A phenylalanine sits at the end of an exposed beta strand on the acyl-CoA thioesterase FadM from Alphaproteobacteria, offering a partner both backbone hydrogen bonds and an aromatic ring to lean against. Here a 68-residue minibinder is varied against that site. All structures and outcomes below come from a structural model, so they are plausible predictions that no experiment has checked.

Target sequence: MNVPETEFKPRFAFERRIFFGDCDQLGIAFTGRITNFALEAIETFWDDLLSGRGWLFLLTERNTAMPFVSMDLQFHAPVKAGANLACEVYVVHVGESSVGLKVVGRQHDLICFECETKSVFRDASTFGKVKIESSIRQILLAEVGSENQTVS

Starting binder: DDLEIEPRDGDGALSVRARALDPFTYRVRFRYRNEEFVSEASFPFLEAIDEAFRRGERILRAFARASR

Structure prediction before any mutation:
Amino acid sequence: MNVPETEFKPRFAFERRIFFGDCDQLGIAFTGRITNFALEAIETFWDDLLSGRGWLFLLTERNTAMPFVSMDLQFHAPVKAGANLACEVYVVHVGESSVGLKVVGRQHDLICFECETKSVFRDASTFGKVKIESSIRQILLAEVGSENQTVS
Amino acid sequence: DDLEIEPRDGDGALSVRARALDPFTYRVRFRYRNEEFVSEASFPFLEAIDEAFRRGERILRAFARASR
Repeated sequence: MNVPETEFKPRFAFERRIFFGDCDQLGIAFTGRITNFALEAIETFWDDLLSGRGWLFLLTERNTAMPFVSMDLQFHAPVKAGANLACEVYVVHVGESSVGLKVVGRQHDLICFECETKSVFRDASTFGKVKIESSIRQILLAEVGSENQTVS
Repeated sequence: DDLEIEPRDGDGALSVRARALDPFTYRVRFRYRNEEFVSEASFPFLEAIDEAFRRGERILRAFARASR
């Protein structure tokens, strides 16, 4: 049984046009802008996961922040003006209070960067660690198996 | 005179690693070739990253030059 590639995009994809304003005079995106591209993809992933409300919903309706505790960026090739940057977001870890996300940024078929983050859910008032709400946790768990084929 | 950079074991890409030391303090480490730069800054996270990028500009320029 063959399934089309588009049906098996098991993770979130975010596309961002790269403008010359993101770039130096040779059309190469500033490395600091690449961090922003990854963060935009992560934010958009949360918007999609939470039905368009994202981080703001968690903060305002659940009094919950999810600050990063780590971010690992690897820059393999330049990101260039004139083409879209395709960012795929993978859920690579779901703990009791933590979420690991990986972003792979590509132009055409070339991997330009990889970004792996870990965030911890915290009460926005006390900053104490809190458990991920079970409904959100179940949605995240459904996404974990799509990229790594691993169980955690 | 720009030098083309050949990757070494573990040195092929610019690496930027940020770790929370506590909820409001981050350590950011840049590595490229045999060069390393470390910055620590208090929360907020995005400001810590921006500050680290400003302070690590020499390494970032070396990577950008080699990537052209």

The binder's first strand pairs with the target's, with binder L14, V16, A18 and A20 making backbone hydrogen bonds to target F75, L73, M71 and V69, respectively. A binder helix lies alongside, reaching from target L39 past T31 to P78. Each variant is built on, and compared with, the best design so far: the incumbent. Mutations are always in the binder.

## Variant 1: A18->V

A18, in the middle of the pairing strand, holds target M71 only through its backbone. With valine there, predicted binding is improved, and this becomes the incumbent. V18 keeps the hydrogen bond and adds side-chain contact with M71, as does binder I49, although binder Y26 loses its bond to target F68. The branched side chain probably fills space beside the methionine that alanine leaves empty.

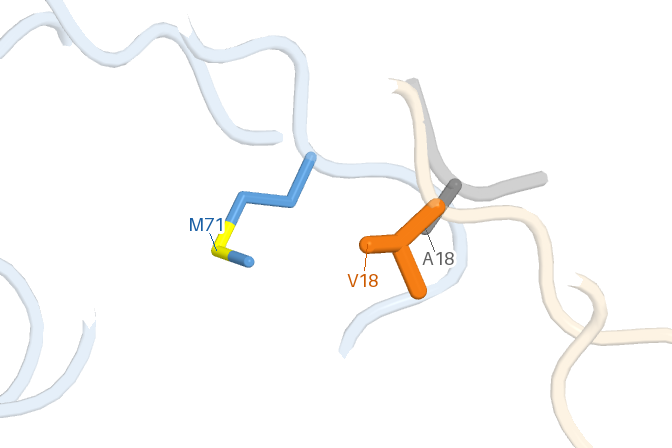
A18->V beside target M71, with the old side chain in gray, the new one in orange and the target's residues in blue. Here and below, any dashes link polar atoms that lie close in one sampled model; some don't hold up in repeat predictions, and the text doesn't count them.

## Variant 2: L14->H

L14 bonds to the backbone of target F75 and rests against its side chain. Histidine is expected to reduce affinity sharply. The model cannot place this binder reliably, which suggests that a polar ring is a poor substitute for leucine in this greasy spot.

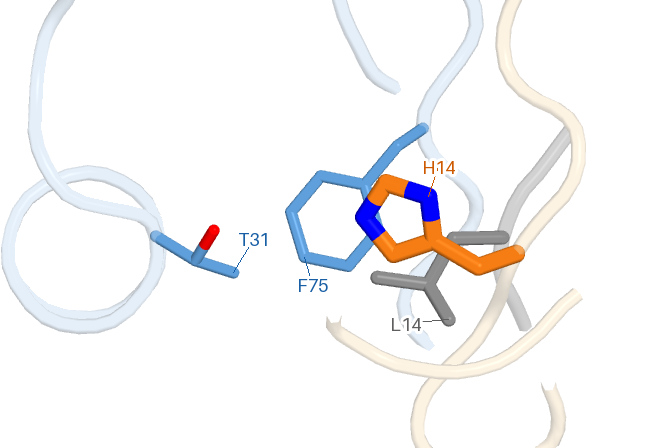
L14->H near target T31 and F75.

## Variant 3: R17->E + F63->W

On the strand, R17 forms a salt bridge with target D72; on the helix, F63 touches target F75. Together the mutations improve predicted binding, and both are kept. W63 spreads across target T31, F75, A77 and P78, while E17 gives up the salt bridge and binder S15 loses its hydrogen bond to target Q74. The larger ring plausibly outweighs these losses, but neither mutation is tested alone.

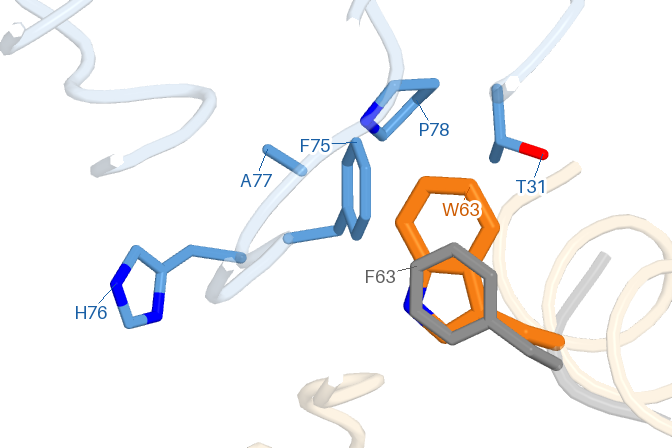
F63->W among target T31, F75, H76, A77 and P78.

## Variant 4: L14->Q + A20->I

L14 and A20 lie at opposite ends of the paired stretch, bonded to and nestled against target F75 and V69, respectively. Predicted binding is greatly reduced, and no dependable arrangement emerges. Glutamine may be too polar for F75, or isoleucine too bulky beside V69, or both.

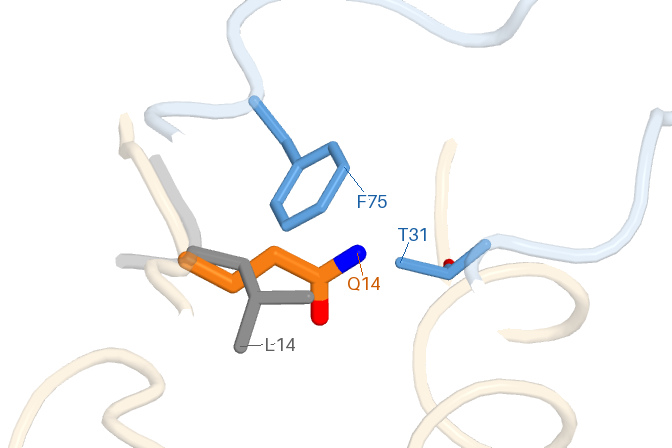
L14->Q with target T31 and F75.

## Variant 5: R19->Q

R19 lies against target S70 and forms a salt bridge with target D72. Switching to glutamine reduces predicted binding. Q19 only grazes target V69 and S70, and losing the charge pair is the likely cost. New contacts from binder L46 and I49 to target L39 and T35 do not make up for it.

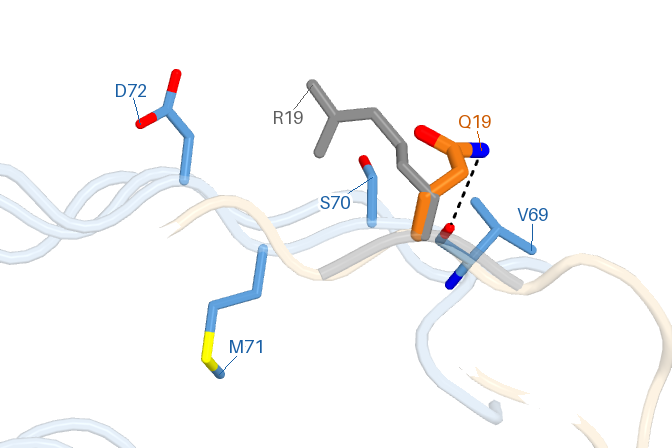
R19->Q across from target V69, S70, M71 and D72.

## Variant 6: V18->R

V18 meets target M71 with both backbone and side chain. Arginine brings a large drop in predicted binding, and the model finds no convincing placement. A long, charged side chain probably cannot fit the nonpolar space that suits valine.

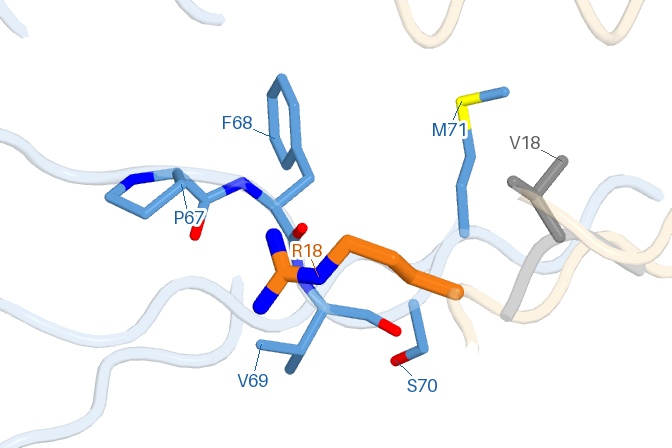
V18->R, laid onto the earlier design's pose, near target F68, V69, S70 and M71.

## Variant 7: L14->W

The leucine against target F75 now becomes the largest aromatic residue. Predicted binding is strongly reduced. W14 retains both the hydrogen bond and the contact with F75, but binder W63 loses target T31, binder I49 loses target M71, and binder E17 approaches the like-charged target D72. The extra bulk may shift the surrounding interface, so size seems to matter here as well as hydrophobicity.

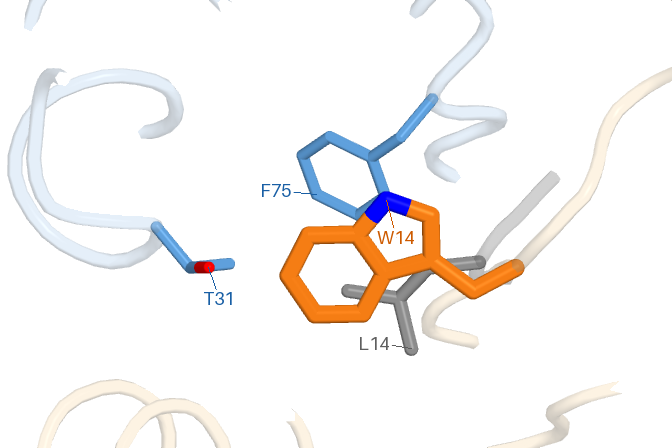
L14->W next to target T31 and F75.

## Variant 8: G12->I + F53->N

G12, in a loop, just brushes target F75, while F53 on the helix covers target T31 and G32. This pair is expected to reduce affinity. I12 makes no lasting contact, and N53 keeps only G32. Binder W63 also leaves T31. Uncovering that threonine is a plausible cause, though replacing a flexible glycine could also strain the loop.

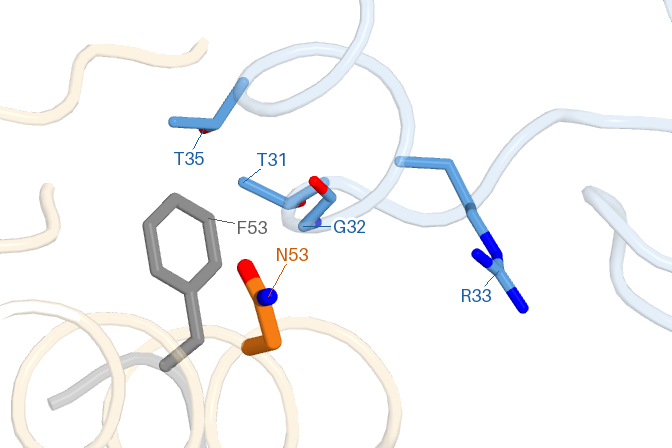
F53->N facing target T31, G32, R33 and T35.

## Variant 9: D1->G + S15->E + V18->A

D1 has no stable target contact, S15 skims target L73 and Q74, and V18 presses against target M71. Predicted binding falls steeply. A18 keeps the backbone bond but loses the side-chain contact, E15 remains peripheral, and binder W63 slips from target T31 and P78. Undoing the valine probably contributes, given variant 1, but the other mutations may add to the loss.

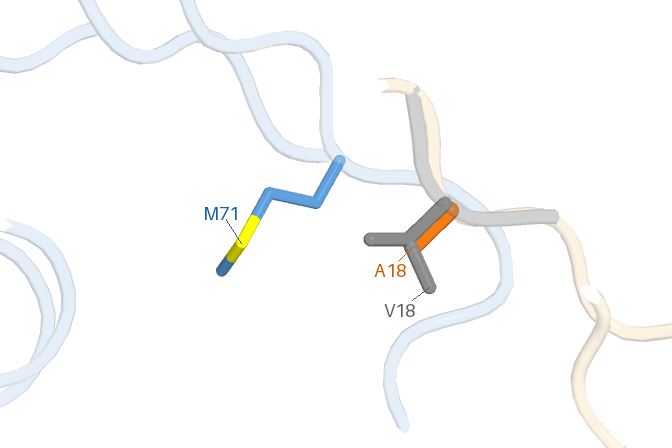
V18->A beside target M71.

## Variant 10: R68->W

The binder's terminal residue, R68, leans on target L26. With tryptophan, predicted binding is reduced. W68 leaves L26 and hardly reaches target P78, while binder W63 loses target T31 and P78. The new ring seems to disturb its neighbor without finding a seat of its own.

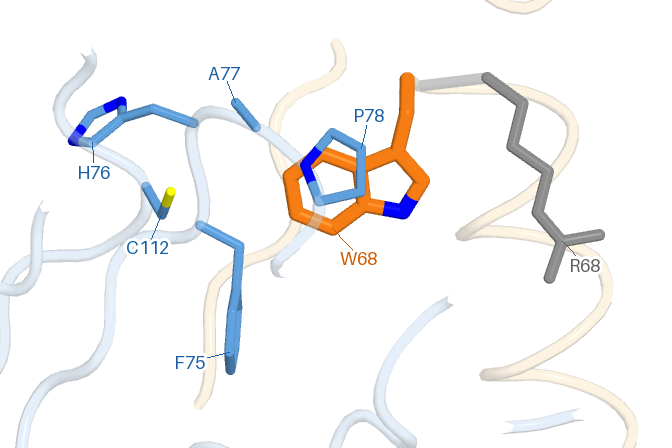
R68->W, with the old binder laid onto the new pose, near target F75, H76, A77 and P78.

## Variant 11: A20->L + W63->T

A20 pairs with target V69, and W63 spans target T31, F75, A77 and P78. The combination is expected to reduce affinity greatly, and it leaves the binder's position uncertain. Threonine cannot cover the same surface as tryptophan, and leucine may crowd the strand's end, but the two effects cannot be separated.

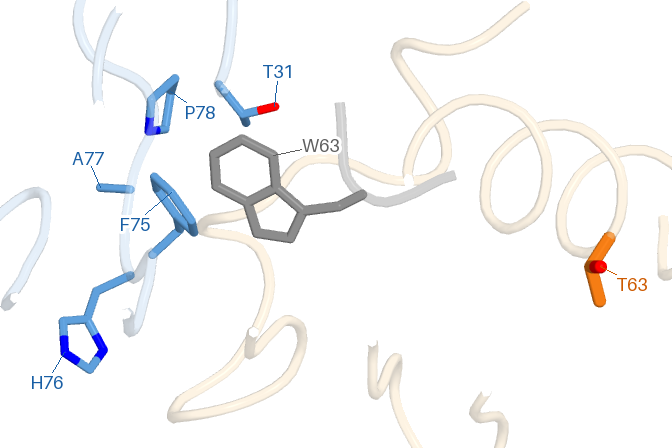
W63->T, laid onto the earlier design's pose, with target T31, F75, A77 and P78.

## Variant 12: A52->P

A52 sits in the helix and makes no consistent contact with the target. Proline reduces predicted binding. It makes no contact either, but binder I49 loses target M71. Proline lacks the backbone NH that a helix needs, so it may distort the scaffold that positions other side chains.

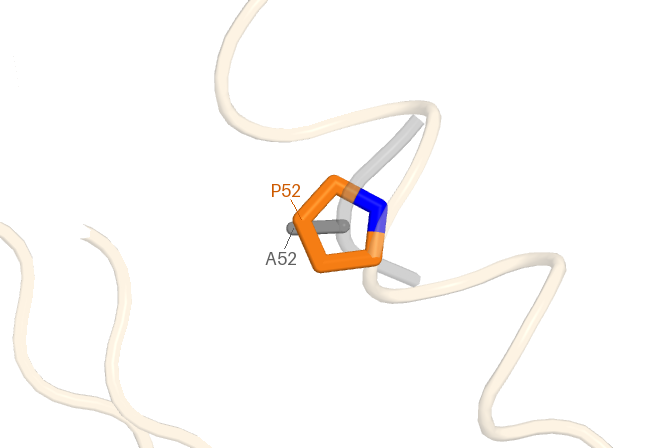
A52->P, with no target residue close enough to be drawn.

## Variant 13: L46->R

In the incumbent, helix residue L46 has only a glancing contact with target L39. Arginine is expected to enhance affinity and is carried forward. R46 settles against L39, although binder L60 loses target T31. Its long aliphatic stem can lie on the leucine, and its positive tip probably suits the neighboring target E40.

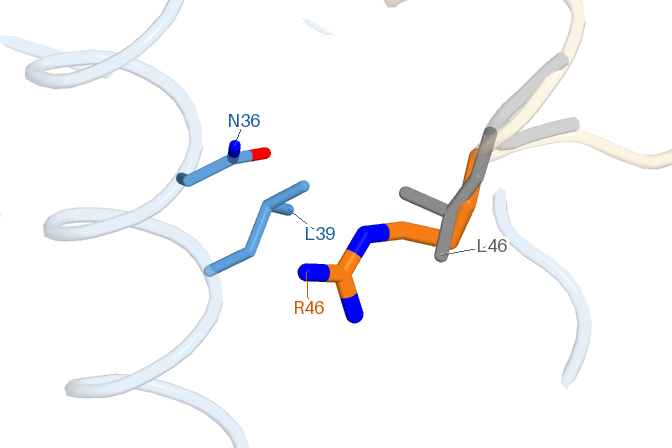
L46->R near target N36 and L39.

## Variant 14: L14->W + V18->S + S67->M

L14, V18 and S67 contact target F75, M71 and P78, respectively. Predicted binding is much reduced, with no trustworthy complex to inspect. W14 is already unfavorable alone, and a small, polar serine probably forfeits valine's fit against M71. The effect of M67 remains unknown.

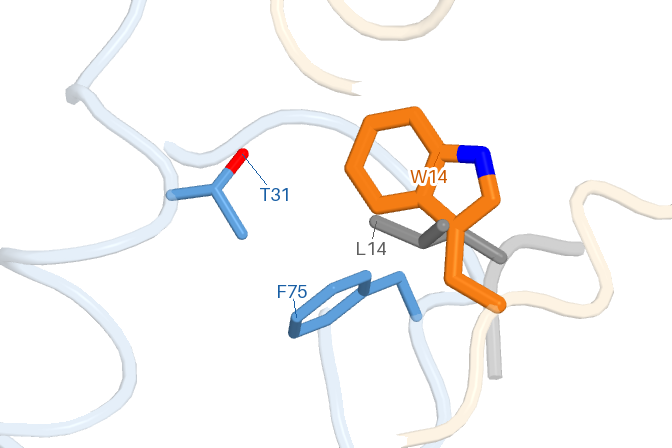
L14->W alongside target T31 and F75.

## Variant 15: A13->Y + D50->N + W63->V

Loop residue A13 lightly touches target Q74, F75 and H76, and D50 grazes target N36. W63 now rests on target T31, F75 and A77 and hydrogen-bonds to the F75 backbone. A large reduction in predicted binding follows from the three mutations. Y13 gains a backbone bond to F75 and contacts with F75 and H76, but N50 and V63 are disengaged. Binder V16 and S67 also lose target F75 and P78. Removing the tryptophan is the likeliest cause, though it is not isolated.

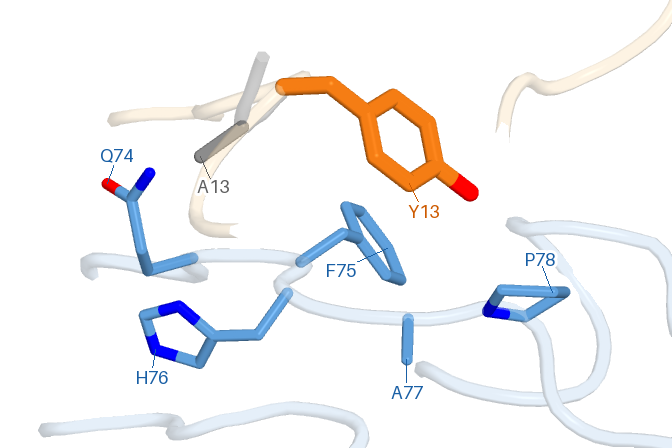
A13->Y by target Q74, F75, H76, A77 and P78.

## Variant 16: E17->R + P23->Y + S67->W

E17 scarcely meets target M71 and D72, loop residue P23 touches target F127, and S67 touches target P78 from the helix's end. Predicted binding is improved, and all three mutations are kept. Y23 lies against target R122 and F127 and hydrogen-bonds to the F127 backbone, while W67 covers target A77 and P78. Binder S15 and D50 gain hydrogen bonds to target Q74 and N36, and binder W63 loses its bond to F75. R17 makes little contact but removes a negative charge near D72. Broader aromatic coverage at both ends of the site probably helps, although no single mutation can take the credit.

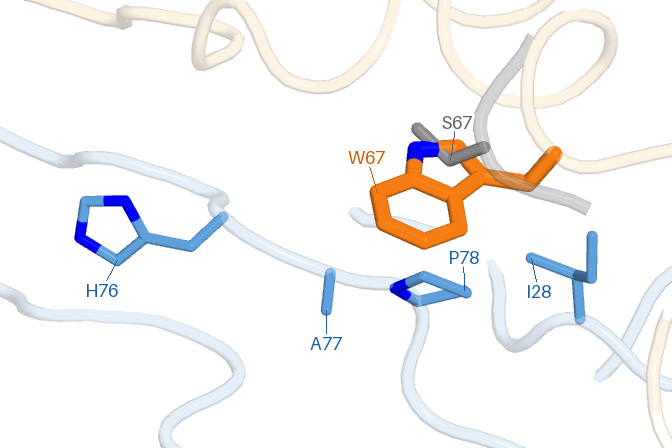
S67->W with target I28, H76, A77 and P78.

## What this target wants

Variant 16 is the best design overall, with predicted binding greatly improved over the start. It carries A18->V + P23->Y + L46->R + F63->W + S67->W, and its modelled interface is confident.

Final binder: DDLEIEPRDGDGALSVRVRALDYFTYRVRFRYRNEEFVSEASFPFREAIDEAFRRGERILRAWARAWR

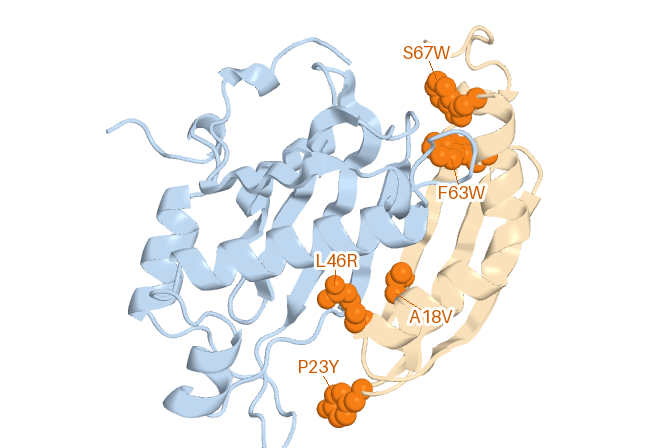
The whole final complex, with the target in pale blue, the binder in pale orange and the side chains that differ from the start as orange spheres.

The predictions favor a binder strand paired along target V69 to F75, with nonpolar side chains of the proper size: leucine at 14 and valine at 18, along with the unvaried V16. Alanine is the safest choice at 20, though larger residues appear only alongside other mutations. On the strand's other face, arginine at 19 complements target D72.

On the binder's helix, they favor arginine at 46, which in the final model reaches target N36, L39 and E40, and aromatic residues at 53 and 63 to cover target T31 and F75. Tyrosine at 23 and tryptophan at 67 extend the interface, with support only as part of a group. The changes to avoid are polar or oversized residues at 14 and 18, loss of the charge at 19, smaller replacements for the helix's aromatics, tryptophan at 68 and proline within the helix.